A proline flanked by small residues in a surface loop marks this site on thioredoxin domain-containing protein 17, with acidic side chains and an aromatic patch nearby. The binder is a nanobody, and both chains are numbered sequentially, without an antibody scheme. All structures and binding effects here are model predictions, not experimental findings.

Target: MSAKQLACEGTEELFALIGENSHASRIFVLFTGQEDPATGKSWCPDCVRADPVIEKCITKMNQDDVFIYCVVGDRPTWKDPLSPFRTDPKLLLKAIPTLVKWNTHERLVEDQCANEELVSMLFEDN

Starting nanobody: QWQLVESGGGLVQAGGSLRLSCTASGFAISNFNTGWYRQTAGNEREWVAFIRPRGTTLYADSVKGRFTISRDNAKNTVYLQMNSLKPEDTAVYYCAAKKFLRQEFSWGQGTPVTVSS

Here is the predicted structure of the unmutated complex.
Amino acid sequence: MSAKQLACEGTEELFALIGENSHASRIFVLFTGQEDPATGKSWCPDCVRADPVIEKCITKMNQDDVFIYCVVGDRPTWKDPLSPFRTDPKLLLKAIPTLVKWNTHERLVEDQCANEELVSMLFEDN
Amino acid sequence: QWQLVESGGGLVQAGGSLRLSCTASGFAISNFNTGWYRQTAGNEREWVAFIRPRGTTLYADSVKGRFTISRDNAKNTVYLQMNSLKPEDTAVYYCAAKKFLRQEFSWGQGTPVTVSS
Repeated sequence: MSAKQLACEGTEELFALIGENSHASRIFVLFTGQEDPATGKSWCPDCVRADPVIEKCITKMNQDDVFIYCVVGDRPTWKDPLSPFRTDPKLLLKAIPTLVKWNTHERLVEDQCANEELVSMLFEDN
Repeated sequence: QWQLVESGGGLVQAGGSLRLSCTASGFAISNFNTGWYRQTAGNEREWVAFIRPRGTTLYADSVKGRFTISRDNAKNTVYLQMNSLKPEDTAVYYCAAKKFLRQEFSWGQGTPVTVSS
């Protein structure tokens, strides 16, 4: 029916999940802010706005694809310039939300993650 | 269709313990943010405890050190161990789960807990 959907927090778990799923035809990673358990909402307004668009488009992924929802942390953690998400040469994130087709140069950042056409194209395009 | 079903509520003396269970059907609870919330009459639901997919746990200040959330992935069940109970803990306890990307929690029906003095 739909792609495998996984969640993680931090770069160590992210790289472990990617390695465990190296057999997938394509891997997509959404980098996003942590949700407040009291409200269920992220501290990141752009992430909140992107979430429903990405959820709608995720049905465009193939059964052999993997989607990883990767939490980068709370606001102070993300804003730290030494965050591994900002410094790791495999990531080098500058903004969230960021949606990446793993092992390609294809990524959507910030407002692009809330653009249904762009997100749909990313999931559909081989 | 998927459901959350709480159990384990009841009447207990102050200082006592209860263990609440929340069993999910139709989805794998390990892939969801899952938590416990409680509500007294006339008030909004109050967050109590939370467990993330990777196992990180979080607690409201009012219950830290007394309550423990845990998860058994094989049984698709989340637990709330409540120790050193106080009359102030009297409430209906709800299990809630939130799939990432969704805006709203899905809720169980609730299990009442009464702590008598």

At the start, the binder's Trp47 and Phe50 rest against that proline, target Pro37. CDR2 faces target Glu9 and Glu13, while CDR3 covers target Phe67 and Tyr69.

Candidate 1 changes the binder's phenylalanine 50 to tyrosine, arginine 52 to valine, lysine 99 to valine and phenylalanine 100 to methionine. Does this favour binding or disfavour it?

Prediction: It disfavours it, so the starting design stays. Valine cannot reproduce Arg52's salt bridge to target Glu9 or its hydrogen bond to target Gln34. Position 99 loses its hydrogen bond to target Gln5, and position 100 its contact with target Phe67. Any of these losses could contribute.

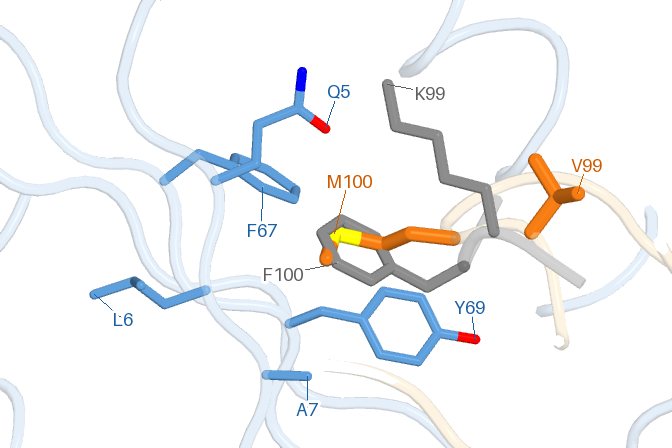
Phenylalanine 100 to methionine and lysine 99 to valine, old side chains gray and new ones orange, with target Gln5, Phe67 and Tyr69 in blue. The close-ups each come from a single predicted structure, whose polar contacts are dashed; the text counts only contacts that most of the models share.

In candidate 2, does binding survive arginine 54 to asparagine intact?

Prediction: No, it weakens. Arg54 lies against target Glu9 and Glu13, whereas the shorter asparagine only hydrogen-bonds to Glu9. The binder also loses Pro53's contact with target Ala7 and Lys99's bond to target Gln5, so the cost may extend beyond one side chain.

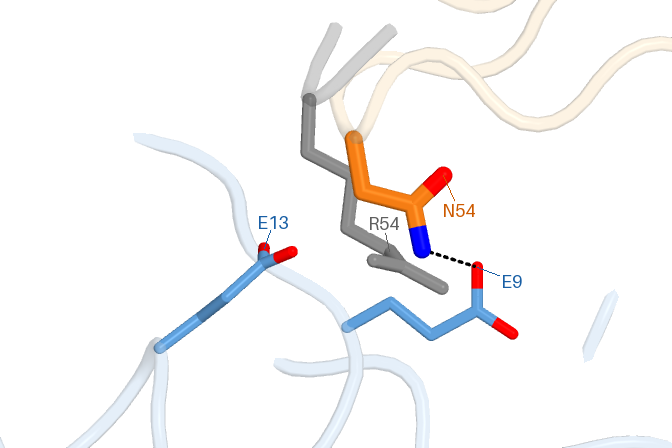
Arginine 54 to asparagine, beside target Glu9 and Glu13.

Candidate 3 combines arginine 54 to glutamine, phenylalanine 100 to valine, arginine 102 to alanine and phenylalanine 105 to aspartate. What does this do to the interaction?

Prediction: It loosens it greatly, and the binder cannot be placed reliably. Removing two positive charges, including Arg102 with its salt bridge to target Glu55, and adding a negative one plausibly suits this acidic site poorly. The lost aromatic rings may matter too.

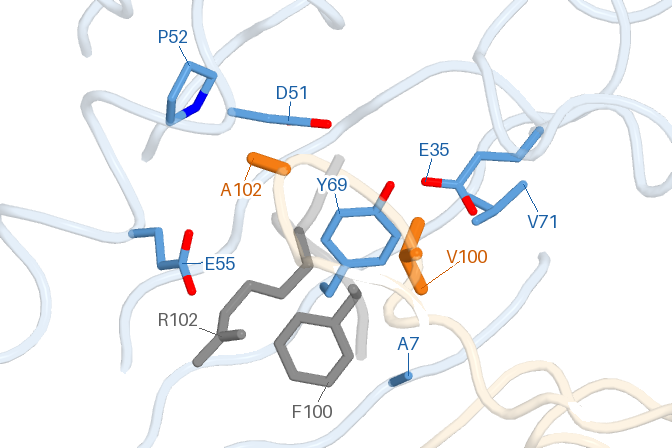
Phenylalanine 100 to valine and arginine 102 to alanine, laid onto the earlier design's pose near target Glu55 and Tyr69.

Candidate 4 changes arginine 54 to lysine, leucine 58 to tryptophan, lysine 98 to tyrosine and glutamine 103 to valine. Is binding favoured or disfavoured?

Prediction: Strongly disfavoured, with no trustworthy arrangement of the complex. Tyrosine cannot replace Lys98's salt bridge to target Glu35, but that is only one suspect among four changes.

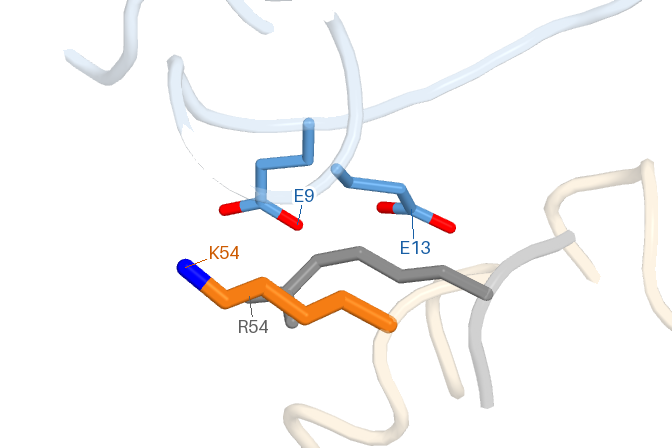
Arginine 54 to lysine, beside target Glu9 and Glu13.

Does binding stay intact through candidate 5, lysine 99 to tyrosine?

Prediction: Yes, it is about the same, and the change is not kept. Tyrosine still hydrogen-bonds to target Gln5, suggesting that the charge is dispensable. A new bond from the binder's Phe100 backbone to target Tyr69 may offset the one Arg52 loses to target Gln34.

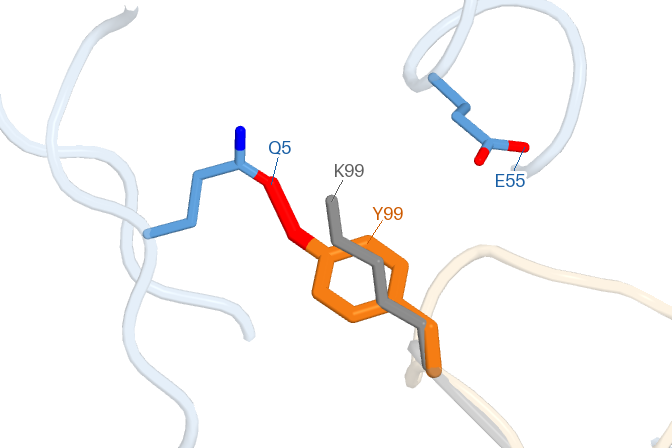
Lysine 99 to tyrosine, with target Gln5 and Glu55.

What does candidate 6, phenylalanine 100 to isoleucine with phenylalanine 105 to tryptophan, do to the interaction?

Prediction: It loosens it greatly. Ile100 keeps target Gln5, Leu6 and Tyr69 but misses Ala7 and Phe67, which the flat ring reaches. Trp105 still meets target Gly40, yet the binder's Lys98 loses its hold on that glycine. Either change could be responsible.

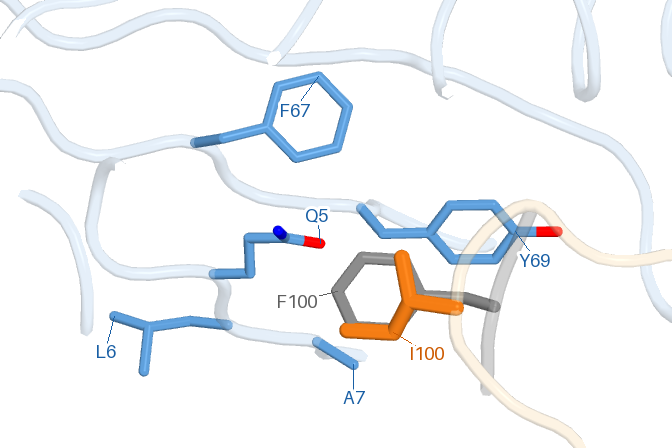
Phenylalanine 100 to isoleucine, among target Ala7, Phe67 and Tyr69.

Candidate 7 is phenylalanine 105 to tryptophan alone. Does it favour binding or disfavour it?

Prediction: It disfavours it. Both rings rest on target Gly40, and the binder's Arg52 loses its hydrogen bond to target Gln34, perhaps because extra bulk shifts the fit. The drop is smaller than in candidate 6, implying that Ile100 adds its own cost there.

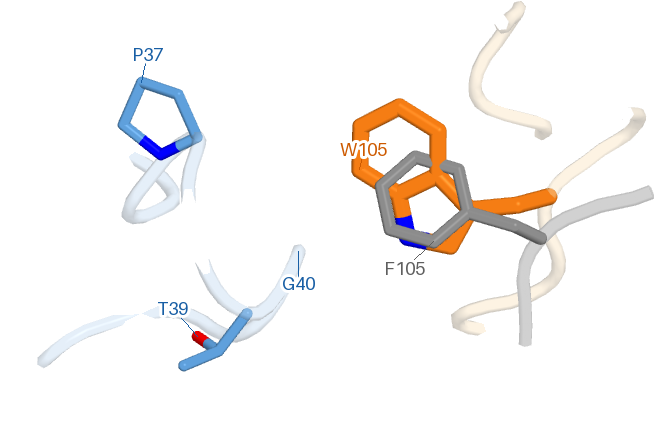
Phenylalanine 105 to tryptophan, beside target Pro37, Thr39 and Gly40.

In candidate 8, does binding survive phenylalanine 50 to isoleucine and phenylalanine 105 to histidine intact?

Prediction: No, it weakens. Ile50 still touches target Pro37, but the smaller, more polar His105 only grazes that loop, and the binder's Arg52 leaves target Gln34. Poorer coverage of the loop is a possible cause.

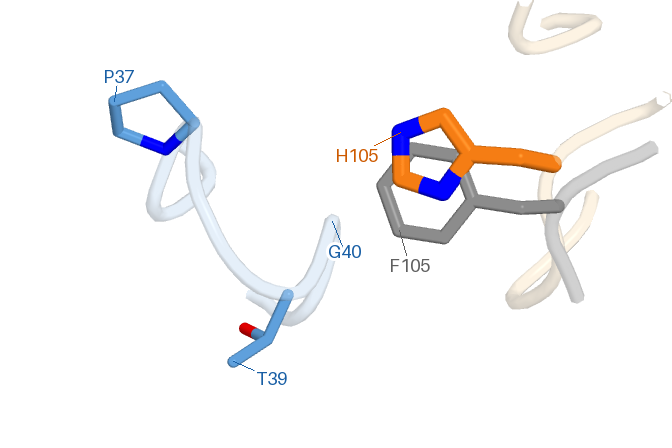
Phenylalanine 105 to histidine, beside target Pro37, Thr39 and Gly40.

What does candidate 9, proline 53 to valine, do to the interaction?

Prediction: It tightens it, and this becomes the best design so far. Valine itself touches target Ala7 less than proline does, but the binder's Arg54 now reaches that alanine, and its Gln103 settles against target Pro52. Releasing proline's backbone constraint may let the loops sit better.

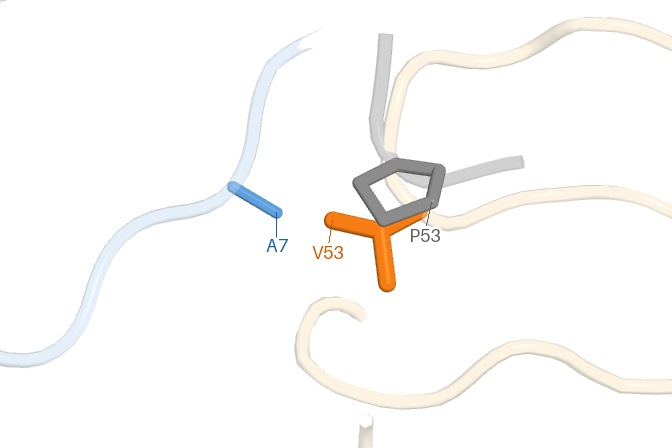
Proline 53 to valine, beside target Ala7.

Candidate 10 changes phenylalanine 50 to proline, valine 53 to tyrosine, arginine 54 to phenylalanine and phenylalanine 100 to aspartate. Is binding favoured or disfavoured?

Prediction: Strongly disfavoured, so the Val53 design stays. No dependable pose emerges to explain why. Proline could distort the binder strand facing target Pro37, and aspartate puts a charge where a ring meets the target's aromatic patch.

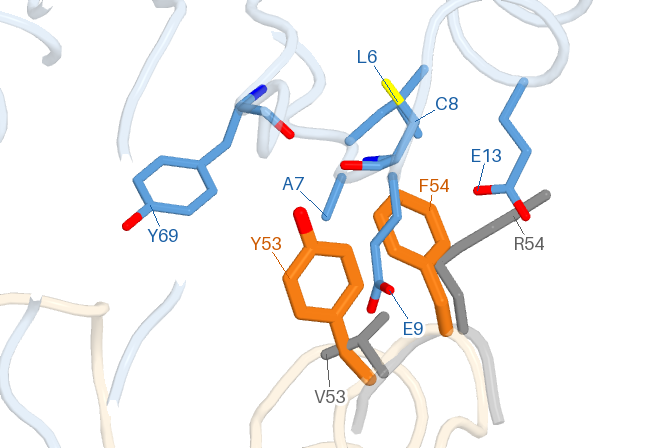
Arginine 54 to phenylalanine and valine 53 to tyrosine, laid onto the earlier design's pose near target Ala7, Glu9 and Glu13.

Does binding come through candidate 11, glutamine 103 to isoleucine, intact?

Prediction: No, it weakens. Both side chains lie against target Pro52, so the contacts do not explain the result. With target Lys41 and Asp51 nearby, a polar residue may simply suit the surroundings better.

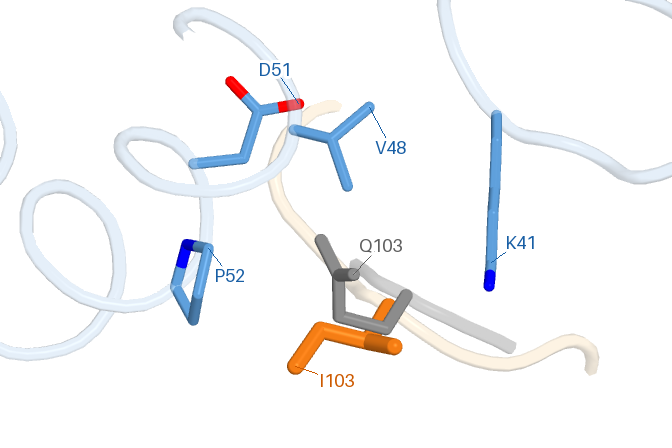
Glutamine 103 to isoleucine, among target Lys41, Val48, Asp51 and Pro52.

Candidate 12 pairs phenylalanine 100 to methionine with phenylalanine 105 to threonine. What happens to the interaction?

Prediction: It loosens greatly, leaving the binder's placement uncertain. CDR3 gives up the ring on the target's aromatic patch and the ring on target Gly40 together, which may leave it too little support.

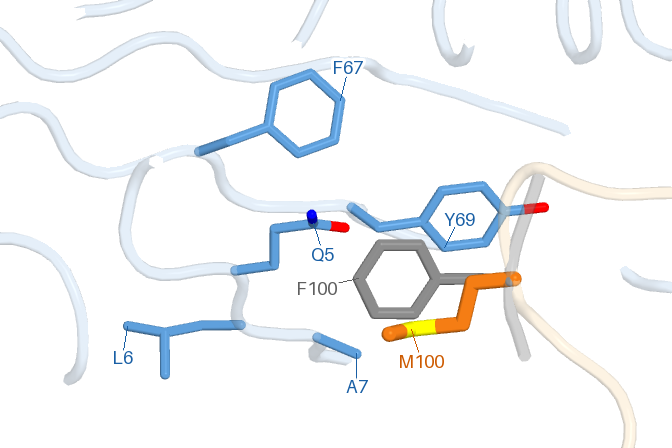
Phenylalanine 100 to methionine, among target Ala7, Phe67 and Tyr69.

Does candidate 13, arginine 54 to alanine, favour binding or disfavour it?

Prediction: Neither, it seems, and the best design so far is unchanged. In that design Arg54 forms a salt bridge with target Glu13. Alanine gives this up and nestles against target Cys8 and Glu9, so the charge appears unnecessary here. Lost charge alone may therefore not explain candidate 2, although that design also has Pro53.

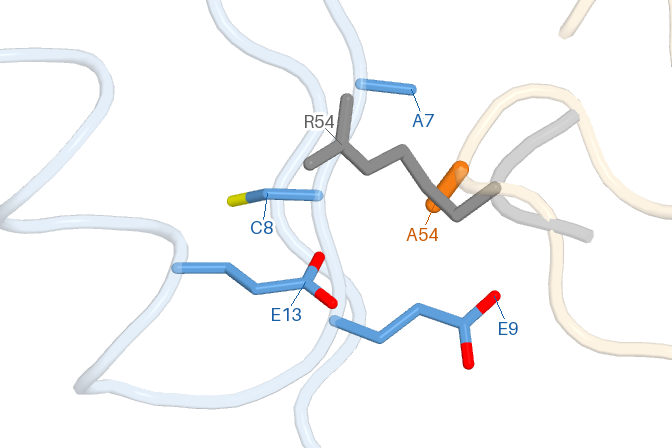
Arginine 54 to alanine, with target Ala7, Cys8, Glu9 and Glu13.

Candidate 14 changes threonine 56 to serine, leucine 58 to glutamate, phenylalanine 100 to proline and glutamine 103 to histidine. Does binding survive intact?

Prediction: Yes, and it improves, so all four changes carry forward. Ser56 hydrogen-bonds to target Glu9 and Glu58 leans on target Pro37, where their predecessors only brush past. His103 trades target Pro52 for Lys41, Val48 and Asp51, hydrogen-bonding to the aspartate. Pro100 retains only target Tyr69, and the binder's Lys98 loses its bond to the target Gly40 backbone. New polar bonds and a stiffer CDR3 may outweigh the losses, but no single change can be credited.

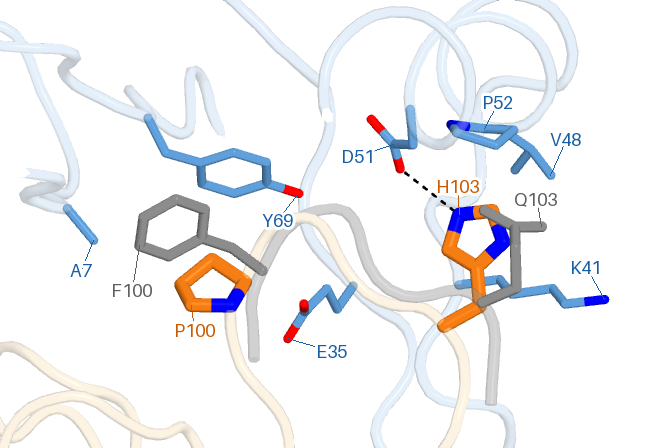
Phenylalanine 100 to proline and glutamine 103 to histidine, with target Lys41, Val48, Asp51 and Tyr69.

What does candidate 15, arginine 54 to alanine with arginine 102 to serine, do to the interaction?

Prediction: It tightens it, and both changes join the best design so far. Ala54 again meets target Cys8 and Glu9, while Ser102 makes little contact. The salt bridges to target Glu13 and Glu55 both disappear, so the contacts offer no clear reason. Exposed ion pairs may not repay the cost of immobilising and desolvating long side chains.

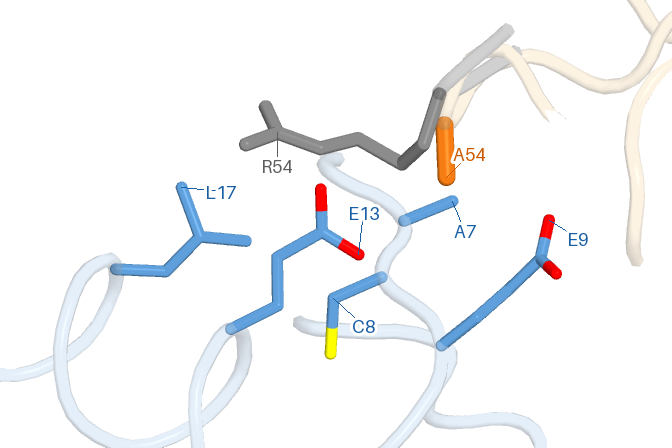
Arginine 54 to alanine, with target Cys8, Glu9, Glu13 and Leu17.

Candidate 16 changes phenylalanine 50 to isoleucine, serine 56 to leucine, proline 100 to leucine and phenylalanine 105 to methionine. Does this favour binding or disfavour it?

Prediction: It disfavours it, and none of the changes is kept. Leu56 touches target Glu9 but lacks serine's hydrogen bond. Leu100 touches target Tyr69 without the backbone hydrogen bond that Pro100 makes in the best design so far. Ile50 loses target Glu35, and Met105 only skims the target loop. These losses may add up.

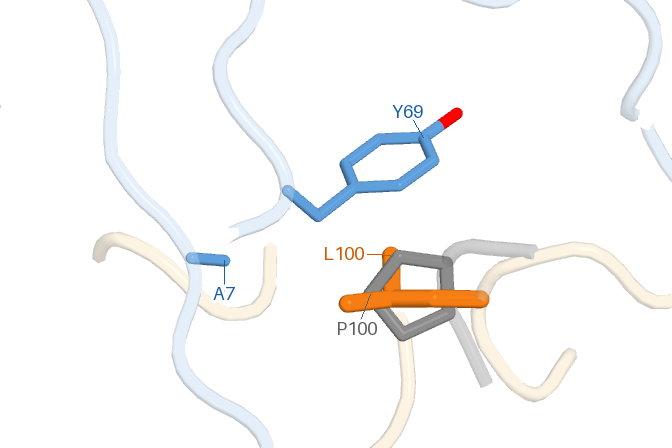
Proline 100 to leucine, beside target Ala7 and Tyr69.

The best design overall is candidate 15, predicted to bind far better than the start, with a confidently modelled interface. It carries Val53, Ala54, Ser56, Glu58, Pro100, Ser102 and His103.

Final nanobody: QWQLVESGGGLVQAGGSLRLSCTASGFAISNFNTGWYRQTAGNEREWVAFIRVAGSTEYADSVKGRFTISRDNAKNTVYLQMNSLKPEDTAVYYCAAKKPLSHEFSWGQGTPVTVSS

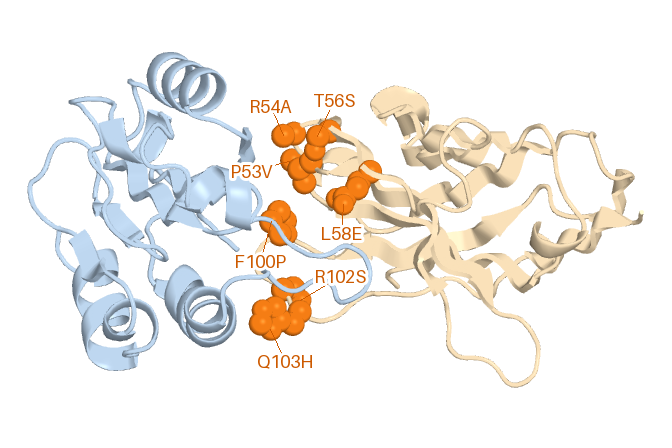
The final complex, target pale blue and binder pale orange, with side chains that differ from the start as orange spheres.

The predictions favour a binder that lines the target's Pro37 loop with aromatic residues: Trp47 and Phe50 against the proline, Tyr37 bonded to its backbone, and Phe105 on target Gly40. They favour well-placed polar partners for the target's acids: Asn33 and Lys98 for target Glu35, Ser56 for target Glu9, and His103 for target Asp51. The aromatic patch takes nonpolar Pro100 and Leu101, with the leucine also reaching the helix around target Ile54. Several of these roles rest on modelled contacts or grouped changes only.

Single changes favour valine over proline at binder position 53, tolerate alanine at 54 and tyrosine at 99, and argue against asparagine at 54, isoleucine at 103 and tryptophan at 105. Grouped changes suggest caution in replacing the binder's Phe50, Arg52 or Lys98. Although the site is acidic, the predictions do not call for arginine at 54 or 102, where small side chains together do better.